Side-chain edits in a minibinder against a NIPSNAP domain protein

An isoleucine near the end of a helix, set among mostly charged neighbours, was the most distinctive residue of this site. It belonged to the target, a NIPSNAP domain-containing protein from Bacillales, of which the sequence here may be a single domain. The binder was a helical minibinder of 71 residues.

Target sequence: MLYELRIYDVHSGKMKAIQDRFKDHVIPLFMNHGMKVLRFWEDADEANNRLYYLVEHADMQTRNLNYDRFRNDPEWIEVKRISELEGPIVYKQESVFLKNTDFFDNI

Starting binder: PSLIAGLAGADVDDEEFSRLVELVFSSPAATRADREALYQIARRTMARDGNKNPEVRVVAAILERKLGLDQ

Co-folded model of the target and the binder:
């Protein structure tokens, strides 16, 4: 299993907008494209205005195929376009790719 | 004065709908009545044509939340 921790730096005042976009649209789209979202967190320091979420993939090749398919999905293209007509929501995205350790079974 | 509130009863094609979306979402002059009108147009379009147009579905969902109708 490969895990991807995605980190969004969110524009001021847009935290509700990004969470609504995930809840209403992106989580179902990810599932349809074989990308299982395990959990979301906000940064405990609200001044950082960051959203974290963990995605499970079979491997890196599968992740790249599935994410590319999602990125080109017409529904996602419309969701992103329409949700950002009032301005961008996320100004920086990072991914940290992770594998399980052997010493603890916590996923 | 509203941007599109008087069009709430109109039937529109996909290109006209896209123009209304840009007008309502991009204009600082857009009012709650404009958002309600666009929501009604989206709902009527889905009832007429089914859920085939992603823009119409997405706009309806976004406006439902913005208008506080997403119970």
């Amino acid at each position: 299993m490969l895990y991807e921790l995605r980190i969004y730096d969110v524009h001021s005042g847009k935290m509700k907008a990004i969470q609504d976009r995930f809840k209403d649209h992106v989580i179902p789209l990810f599932m349809n494209h074989g990308m299982k979202v395990l959990r979301f967190w906000e940064d405990a320091d609200e001044a950082n205005n960051r959203l974290y979420y963990l995605v499970e993939h079979a491997d890196m090749q599968t992740r790249n195929l599935n994410y590319d398919r999602f990125r080109n999905d017409p529904e996602w293209i419309e969701v992103k376009r329409i949700s950002e007509l009032e301005g961008p929501i996320v100004y920086k995205q990072e991914s940290v790719f992770l594998k399980n350790t052997d010493f603890f079974d916590n996923i | 004065p509203s941007l599109i509130a008087g069009l709430a009863g109109a039937d529109v094609d996909d290109e006209e709908f896209s123009r209304l979306v840009e007008l309502v979402f991009s204009s600082p002059a857009a009012t709650r009545a404009d958002r309600e009108a666009l929501y009604q147009i989206a709902r009527r379009t889905m009832a007429r044509d089914g859920n085939k147009n992603p823009e119409v579905r997405v706009v309806a969902a976004i406006l439902e939340r913005k208008l506080g109708l997403d119970q």

All the structures were predicted by computer, and every effect was calculated from the modelled interface, with nothing measured.

The isoleucine was the target's Ile82. It shared a helix with Pro74, Glu75, Glu78, Val79, Arg81 and Ser83, and Leu85 and Glu86 followed in a loop. Another helical stretch of the target supplied Asp20, Lys23, Asp24 and His25. Each variant was compared with the current lead, the best design up to that point, which at first was the starting binder.

I62T put a smaller, polar threonine in the binder's third helix. The starting design could not be placed reliably on the target, so Ile62, like every other residue in it, had no assignable partners. Predicted affinity was lower, and the variant's placement was no clearer. Losing nonpolar surface may have been the cost, though there were no dependable contacts to support that reading.

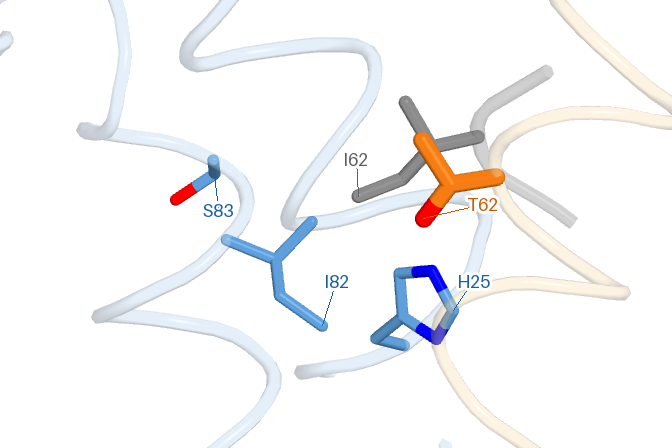
I62T near target His25, Ile82 and Ser83, with the old side chain in gray, the new one in orange and the target's residues in blue. These views use one predicted model apiece and draw its polar contacts as dashes; only those that persist from model to model count as bonds in the text.

S26W replaced a small serine in the first helix, whose contacts were unknown, with a broad indole ring. Computed binding stayed about where it was, and the edit was not kept. The binder still lacked a settled position, so aromatic bulk here was apparently not enough to anchor it.

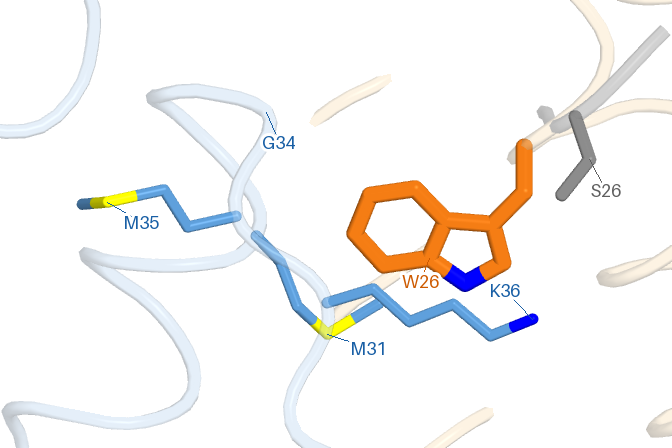
S26W with target Met31, Gly34, Met35 and Lys36, the old binder superimposed on the new pose.

V58W brought a tryptophan into the third helix, in place of a compact valine with no established partners. This variant underperformed in silico, and its docking remained uncertain. The ring may have been too large for the space available, but no trustworthy contact showed that.

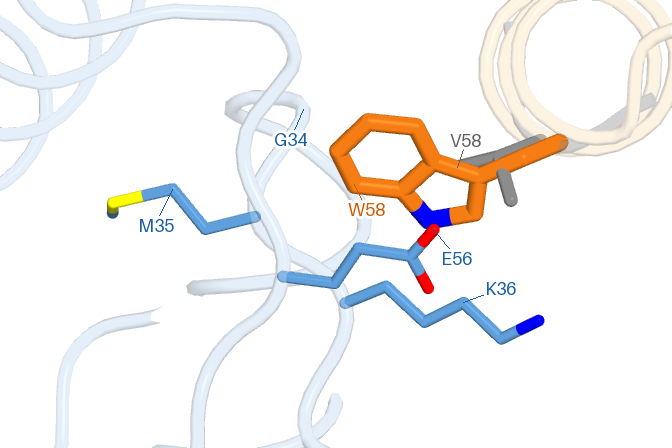
V58W with target Gly34, Met35, Lys36 and Glu56, the old binder overlaid on the new pose.

F25W exchanged one aromatic residue for another in the first helix, where the target neighbours of Phe25 were likewise undefined. The predicted effect was negative, and no reliable complex emerged. Tryptophan is wider than phenylalanine and carries a polar NH, and either difference could have mattered.

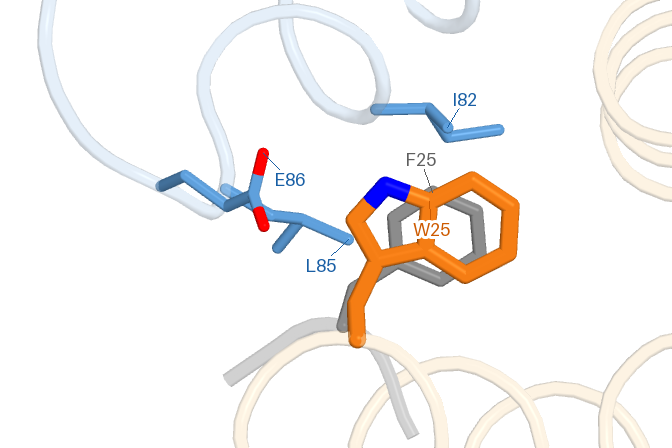
F25W beside target Ile82, Leu85 and Glu86.

I62F kept binder position 62 hydrophobic but traded the branched isoleucine, still without known contacts, for a flat ring. Predicted affinity was essentially unchanged, the placement stayed doubtful, and isoleucine was retained. Taken with the threonine variant, this suggested that the starting design tolerated a change of shape here more readily than a gain in polarity.

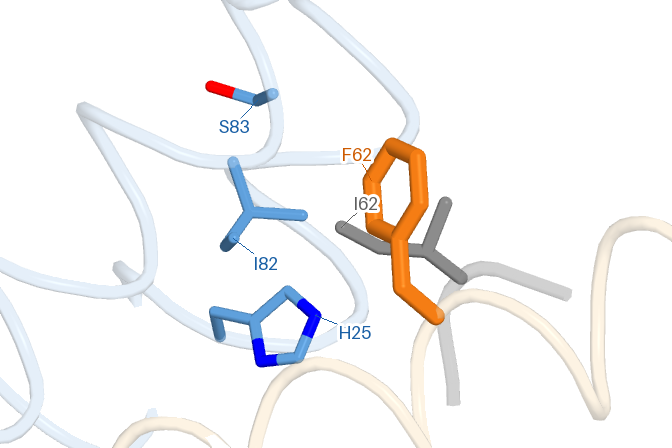
I62F with target His25, Ile82 and Ser83.

A61E lengthened the adjacent alanine of the third helix, which had no assigned partner, and gave it a negative charge. Computed binding went down. With the binder again poorly located, the contacts offered no explanation, although an added carboxylate might be unwelcome near a site so rich in acidic residues.

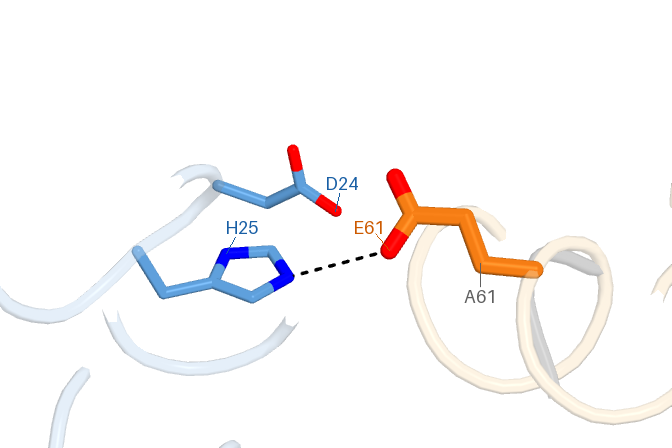
A61E with target Asp24 and His25, the old binder superimposed on the new pose.

I62V shortened the binder's Ile62 by a single carbon, from the same starting point of undefined contacts. The predicted effect was neutral, so the starting design remained the current lead. This variant could be placed on the target, however, and Val62 lightly brushed the target's His25 and Ile82. Valine has nearly the shape of threonine without the hydroxyl, which strengthened the inference that polarity had been the trouble with I62T.

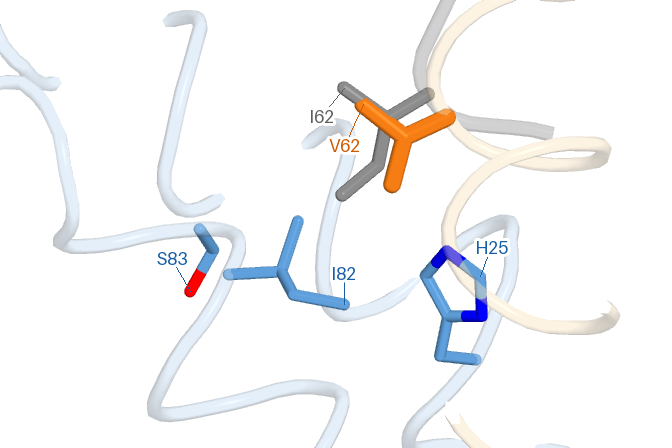
I62V alongside target His25, Ile82 and Ser83.

S26R gave the first helix a long, positively charged arginine where Ser26 had no identifiable contact. The variant outperformed the starting design in silico and became the current lead. The complex was now well defined, with Arg26 lying against the target's Leu85. Arginine has a flexible hydrocarbon stem that can cover a leucine while its charged tip stays in water, which the rigid tryptophan may have been unable to match. Its charge may also have suited the generally acidic site, although it formed no salt bridge with the target.

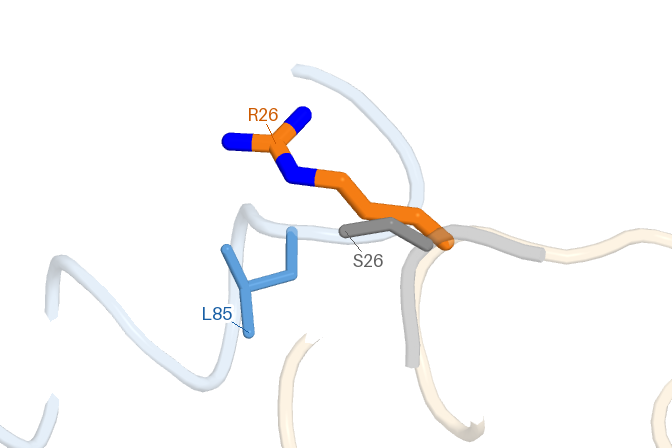
S26R next to target Leu85.

E55F, made with Arg26 in place, substituted an aromatic ring for a glutamate early in the third helix. Glu55 had a mixed environment, forming a salt bridge with the target's Arg81 while sitting near the like charge of the target's Glu78. Predicted affinity was far lower, and the binder lost its defined position. Phenylalanine removed the repulsion and the salt bridge together, so the bridge was probably worth much more than the repulsion cost. A poor fit of the ring among charged side chains may have added to the loss.

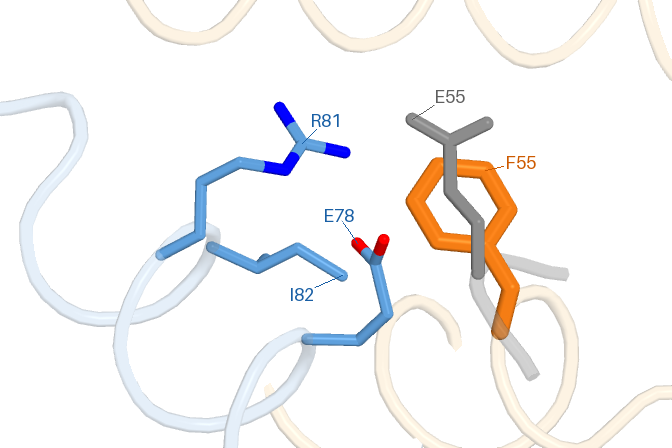
E55F with target Glu78, Arg81 and Ile82.

A29Q changed an alanine in a binder loop that made no lasting contact with the target. Computed binding hardly moved, and the edit was left behind. The glutamine found no consistent partner either, presumably because it lay too far from the interface.

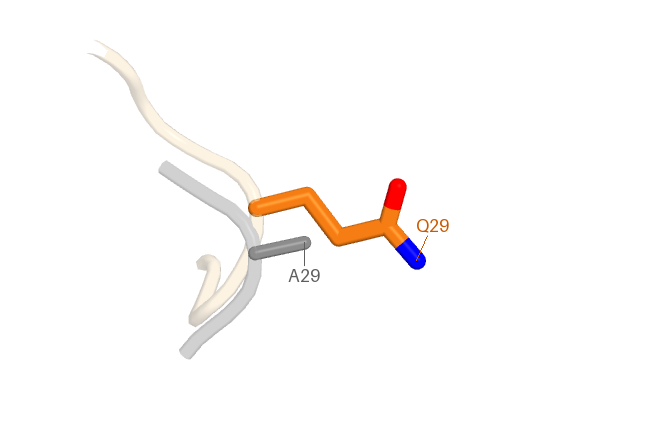
A29Q in its loop, with no target residue near enough to be drawn.

S18D placed an aspartate in the first helix, at a serine that had no regular partner on the target. The variant performed on a par with the current lead in silico and was not adopted. Asp18 did form a salt bridge with the target's Arg81. An exposed ion pair often gains little over the hydration it gives up, and this arginine was already paired with the binder's Glu55, so another acid may have had little to add.

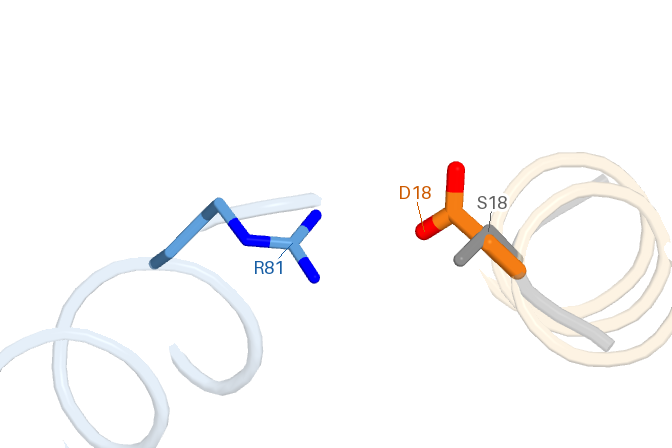
S18D beside target Arg81.

R26K swapped the binder arginine resting on the target's Leu85 for lysine. There was no appreciable change in predicted affinity, and arginine stayed. Lys26 lay against the same leucine, while elsewhere the binder's Pro54 gained packing against the target's Pro74, and the binder's Glu55 against the target's Glu78, without a net benefit. Position 26 seemed to call for what the two residues share, a long flexible stem with a positive end.

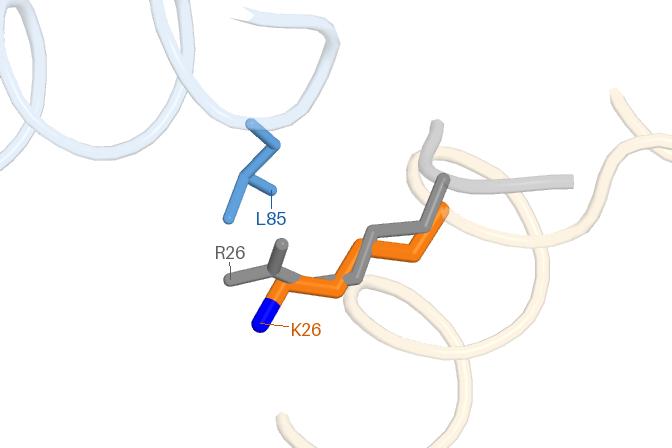
R26K with target Leu85.

R65D reversed a charge late in the third helix. Arg65 had rested against the target's Asp20 and formed a salt bridge with its Asp24, while also lying close to its positively charged Lys23. The predicted effect was strongly negative, and the variant could no longer be docked with confidence. Aspartate might in principle have paired with the lysine, but it gave up the bridge and directed a short acidic side chain toward the target's aspartates, which probably outweighed any such gain.

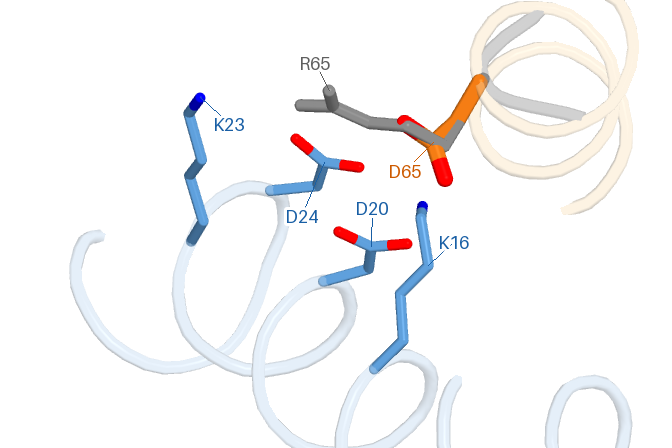
R65D with target Lys16, Asp20, Lys23 and Asp24, the variant overlaid on the earlier design's pose.

D70L replaced an aspartate in the binder's C-terminal tail, which had no persistent target contact, with leucine. Computed binding went up, and S26R/D70L became the current lead. Leu70 only grazed the target's Asp24, so new packing was a thin explanation. More plausibly, the edit helped by removing a negative charge from the vicinity of the target's Asp20 and Asp24.

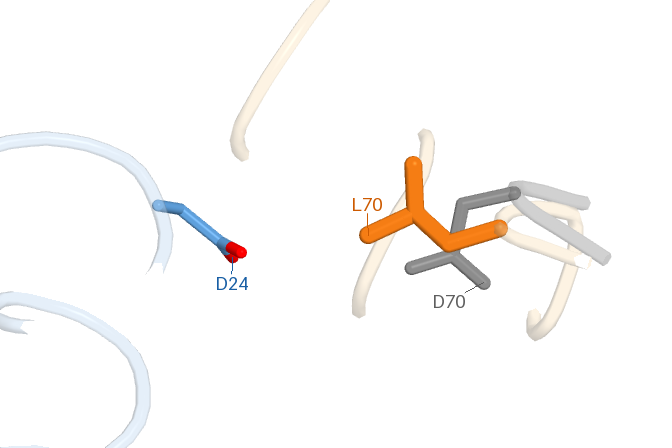
D70L near target Asp24.

V21W greatly enlarged a first-helix valine that had made only glancing contact with the target's Leu85. The variant underperformed by a wide margin in silico, and no dependable placement survived. A light contact did not necessarily mean spare room: the indole may have crowded the target or disturbed the packing of the binder's own helices.

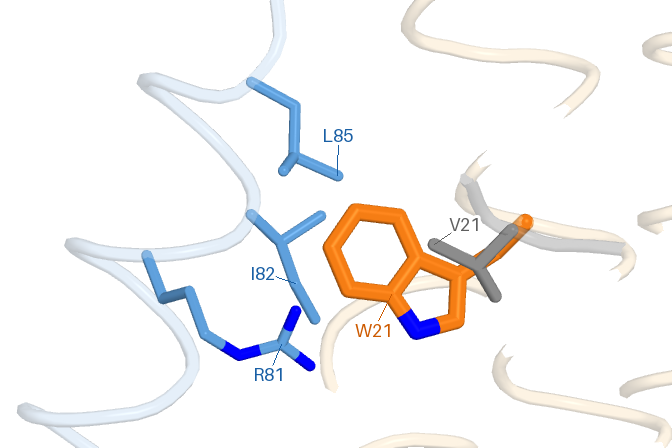
V21W with target Arg81, Ile82 and Leu85, the variant superimposed on the earlier design's pose.

V59A trimmed a third-helix valine that sat directly against the target's Ile82. Predicted affinity was much higher, and the edit joined S26R and D70L in the current lead. Ala59 itself just skimmed Ile82, but in the binder's first helix Val21 now packed against that isoleucine and Glu22 against the target's Leu85. The valine at position 59 had probably acted as a spacer, and shrinking it let the neighbouring helix settle onto the target. Alanine's greater preference for helical structure may also have contributed.

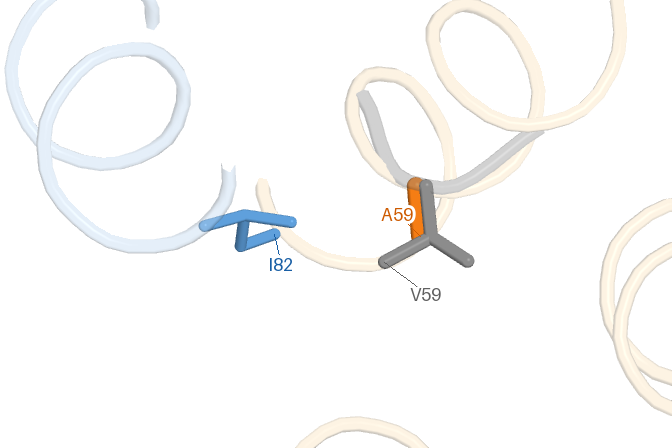
V59A beside target Ile82.

R65N put a short, neutral amide in place of the binder's Arg65, which still lay against the target's Asp20, bridged to its Asp24 and sat near its Lys23. Computed binding went down sharply. Asn65 made only faint contact with those aspartates, and the salt bridge was gone. Because this edit introduced no negative charge, repulsion alone was unlikely to explain the earlier R65D result. Both variants pointed to a need for arginine's reach and positive charge.

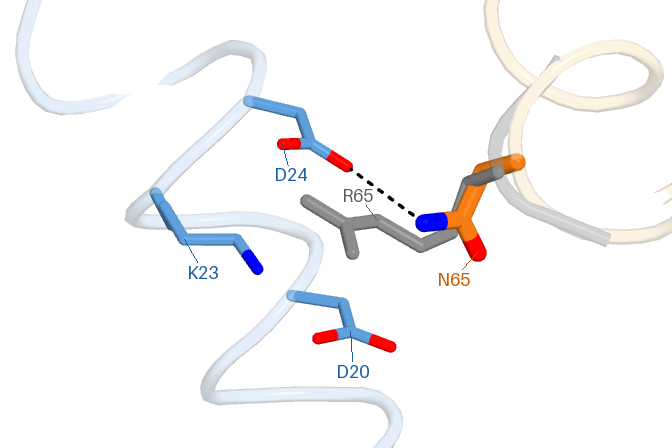
R65N with target Asp20, Lys23 and Asp24.

K66R altered the next residue of the third helix, a lysine that formed a salt bridge with the target's Glu86. The predicted effect was negligible, and lysine was retained. Arg66 made the same bridge, so either long basic side chain appeared able to do the job.

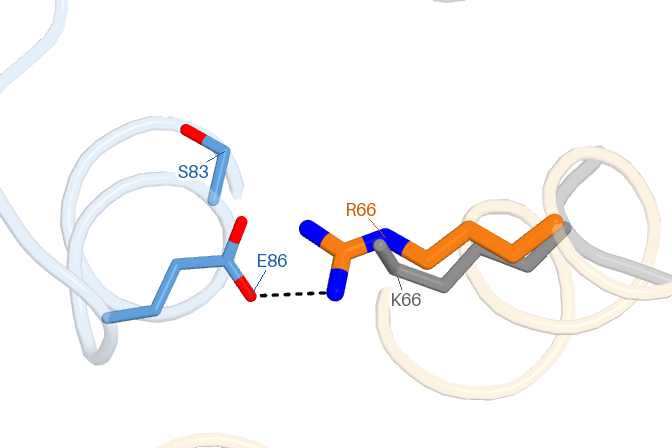
K66R near target Ser83 and Glu86.

I62V was made again, now on the S26R/V59A/D70L background, where the binder's Ile62 nestled against the target's Ile82 and Ser83. Predicted affinity was lower, and the current lead stood. Val62 kept the contact with Ile82 but no longer reached Ser83, and the binder's Glu22 lost its packing against the target's Leu85. The same edit had been neutral in the starting design, which suggested that isoleucine's extra carbon mattered only once the surrounding interface fitted closely.

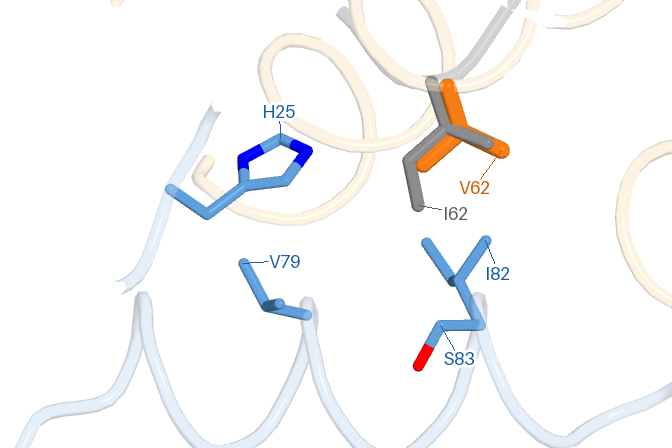
I62V with target His25, Val79, Ile82 and Ser83.

The best design of the series was S26R/V59A/D70L. It far outperformed the starting binder in silico, and its interface was predicted with confidence.

Final binder: PSLIAGLAGADVDDEEFSRLVELVFRSPAATRADREALYQIARRTMARDGNKNPEVRVAAAILERKLGLLQ

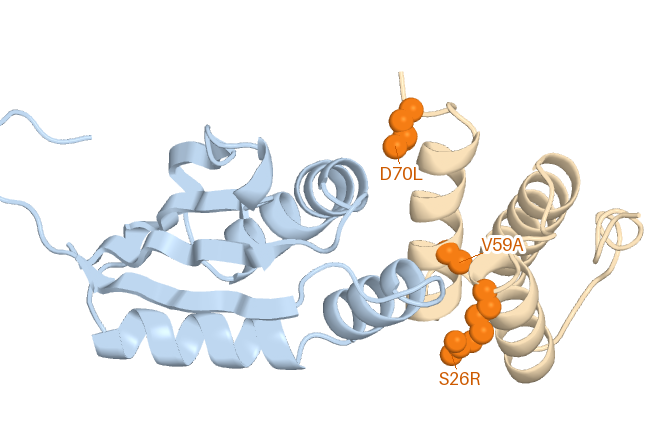
The whole final complex, with the target in pale blue, the binder in pale orange and the side chains changed by S26R/V59A/D70L as orange spheres.

Overall, the predictions favored a close nonpolar fit around the target's Ile82 and Leu85, built from the binder's first and third helices. Binder Val21, Phe25, Val58 and Ile62 all met Ile82, while binder Glu22, Phe25 and Arg26 covered Leu85. Val58 also lay along the target's Glu75, Glu78 and Val79, and the binder's Pro54 extended the packing to the target's Pro74 and Glu78. The preferred side chains were a small alanine at binder position 59, a hydrophobic residue with isoleucine's reach at 62, and a long basic residue, arginine or lysine, at 26.

Around that centre, the models favored complementary charges. The strongest evidence was for binder Arg65, paired with target Asp24, and binder Glu55, paired with target Arg81, even though each had a like charge nearby. Lysine or arginine at binder position 66 served the target's Glu86, and leucine was preferred to aspartate at 70. Salt bridges from binder Glu22 to target Arg81 and from binder Arg57 to target Glu75 completed the rim, though neither binder position was varied.

The predictions argued against tryptophan at binder positions 21, 25 and 58, a polar or shortened side chain at 62, glutamate at 61, and above all against crowding position 21 or giving up the charged side chains at 55 and 65. They favored side chains just large enough to let both helices reach Ile82, with the surrounding salt bridges left intact.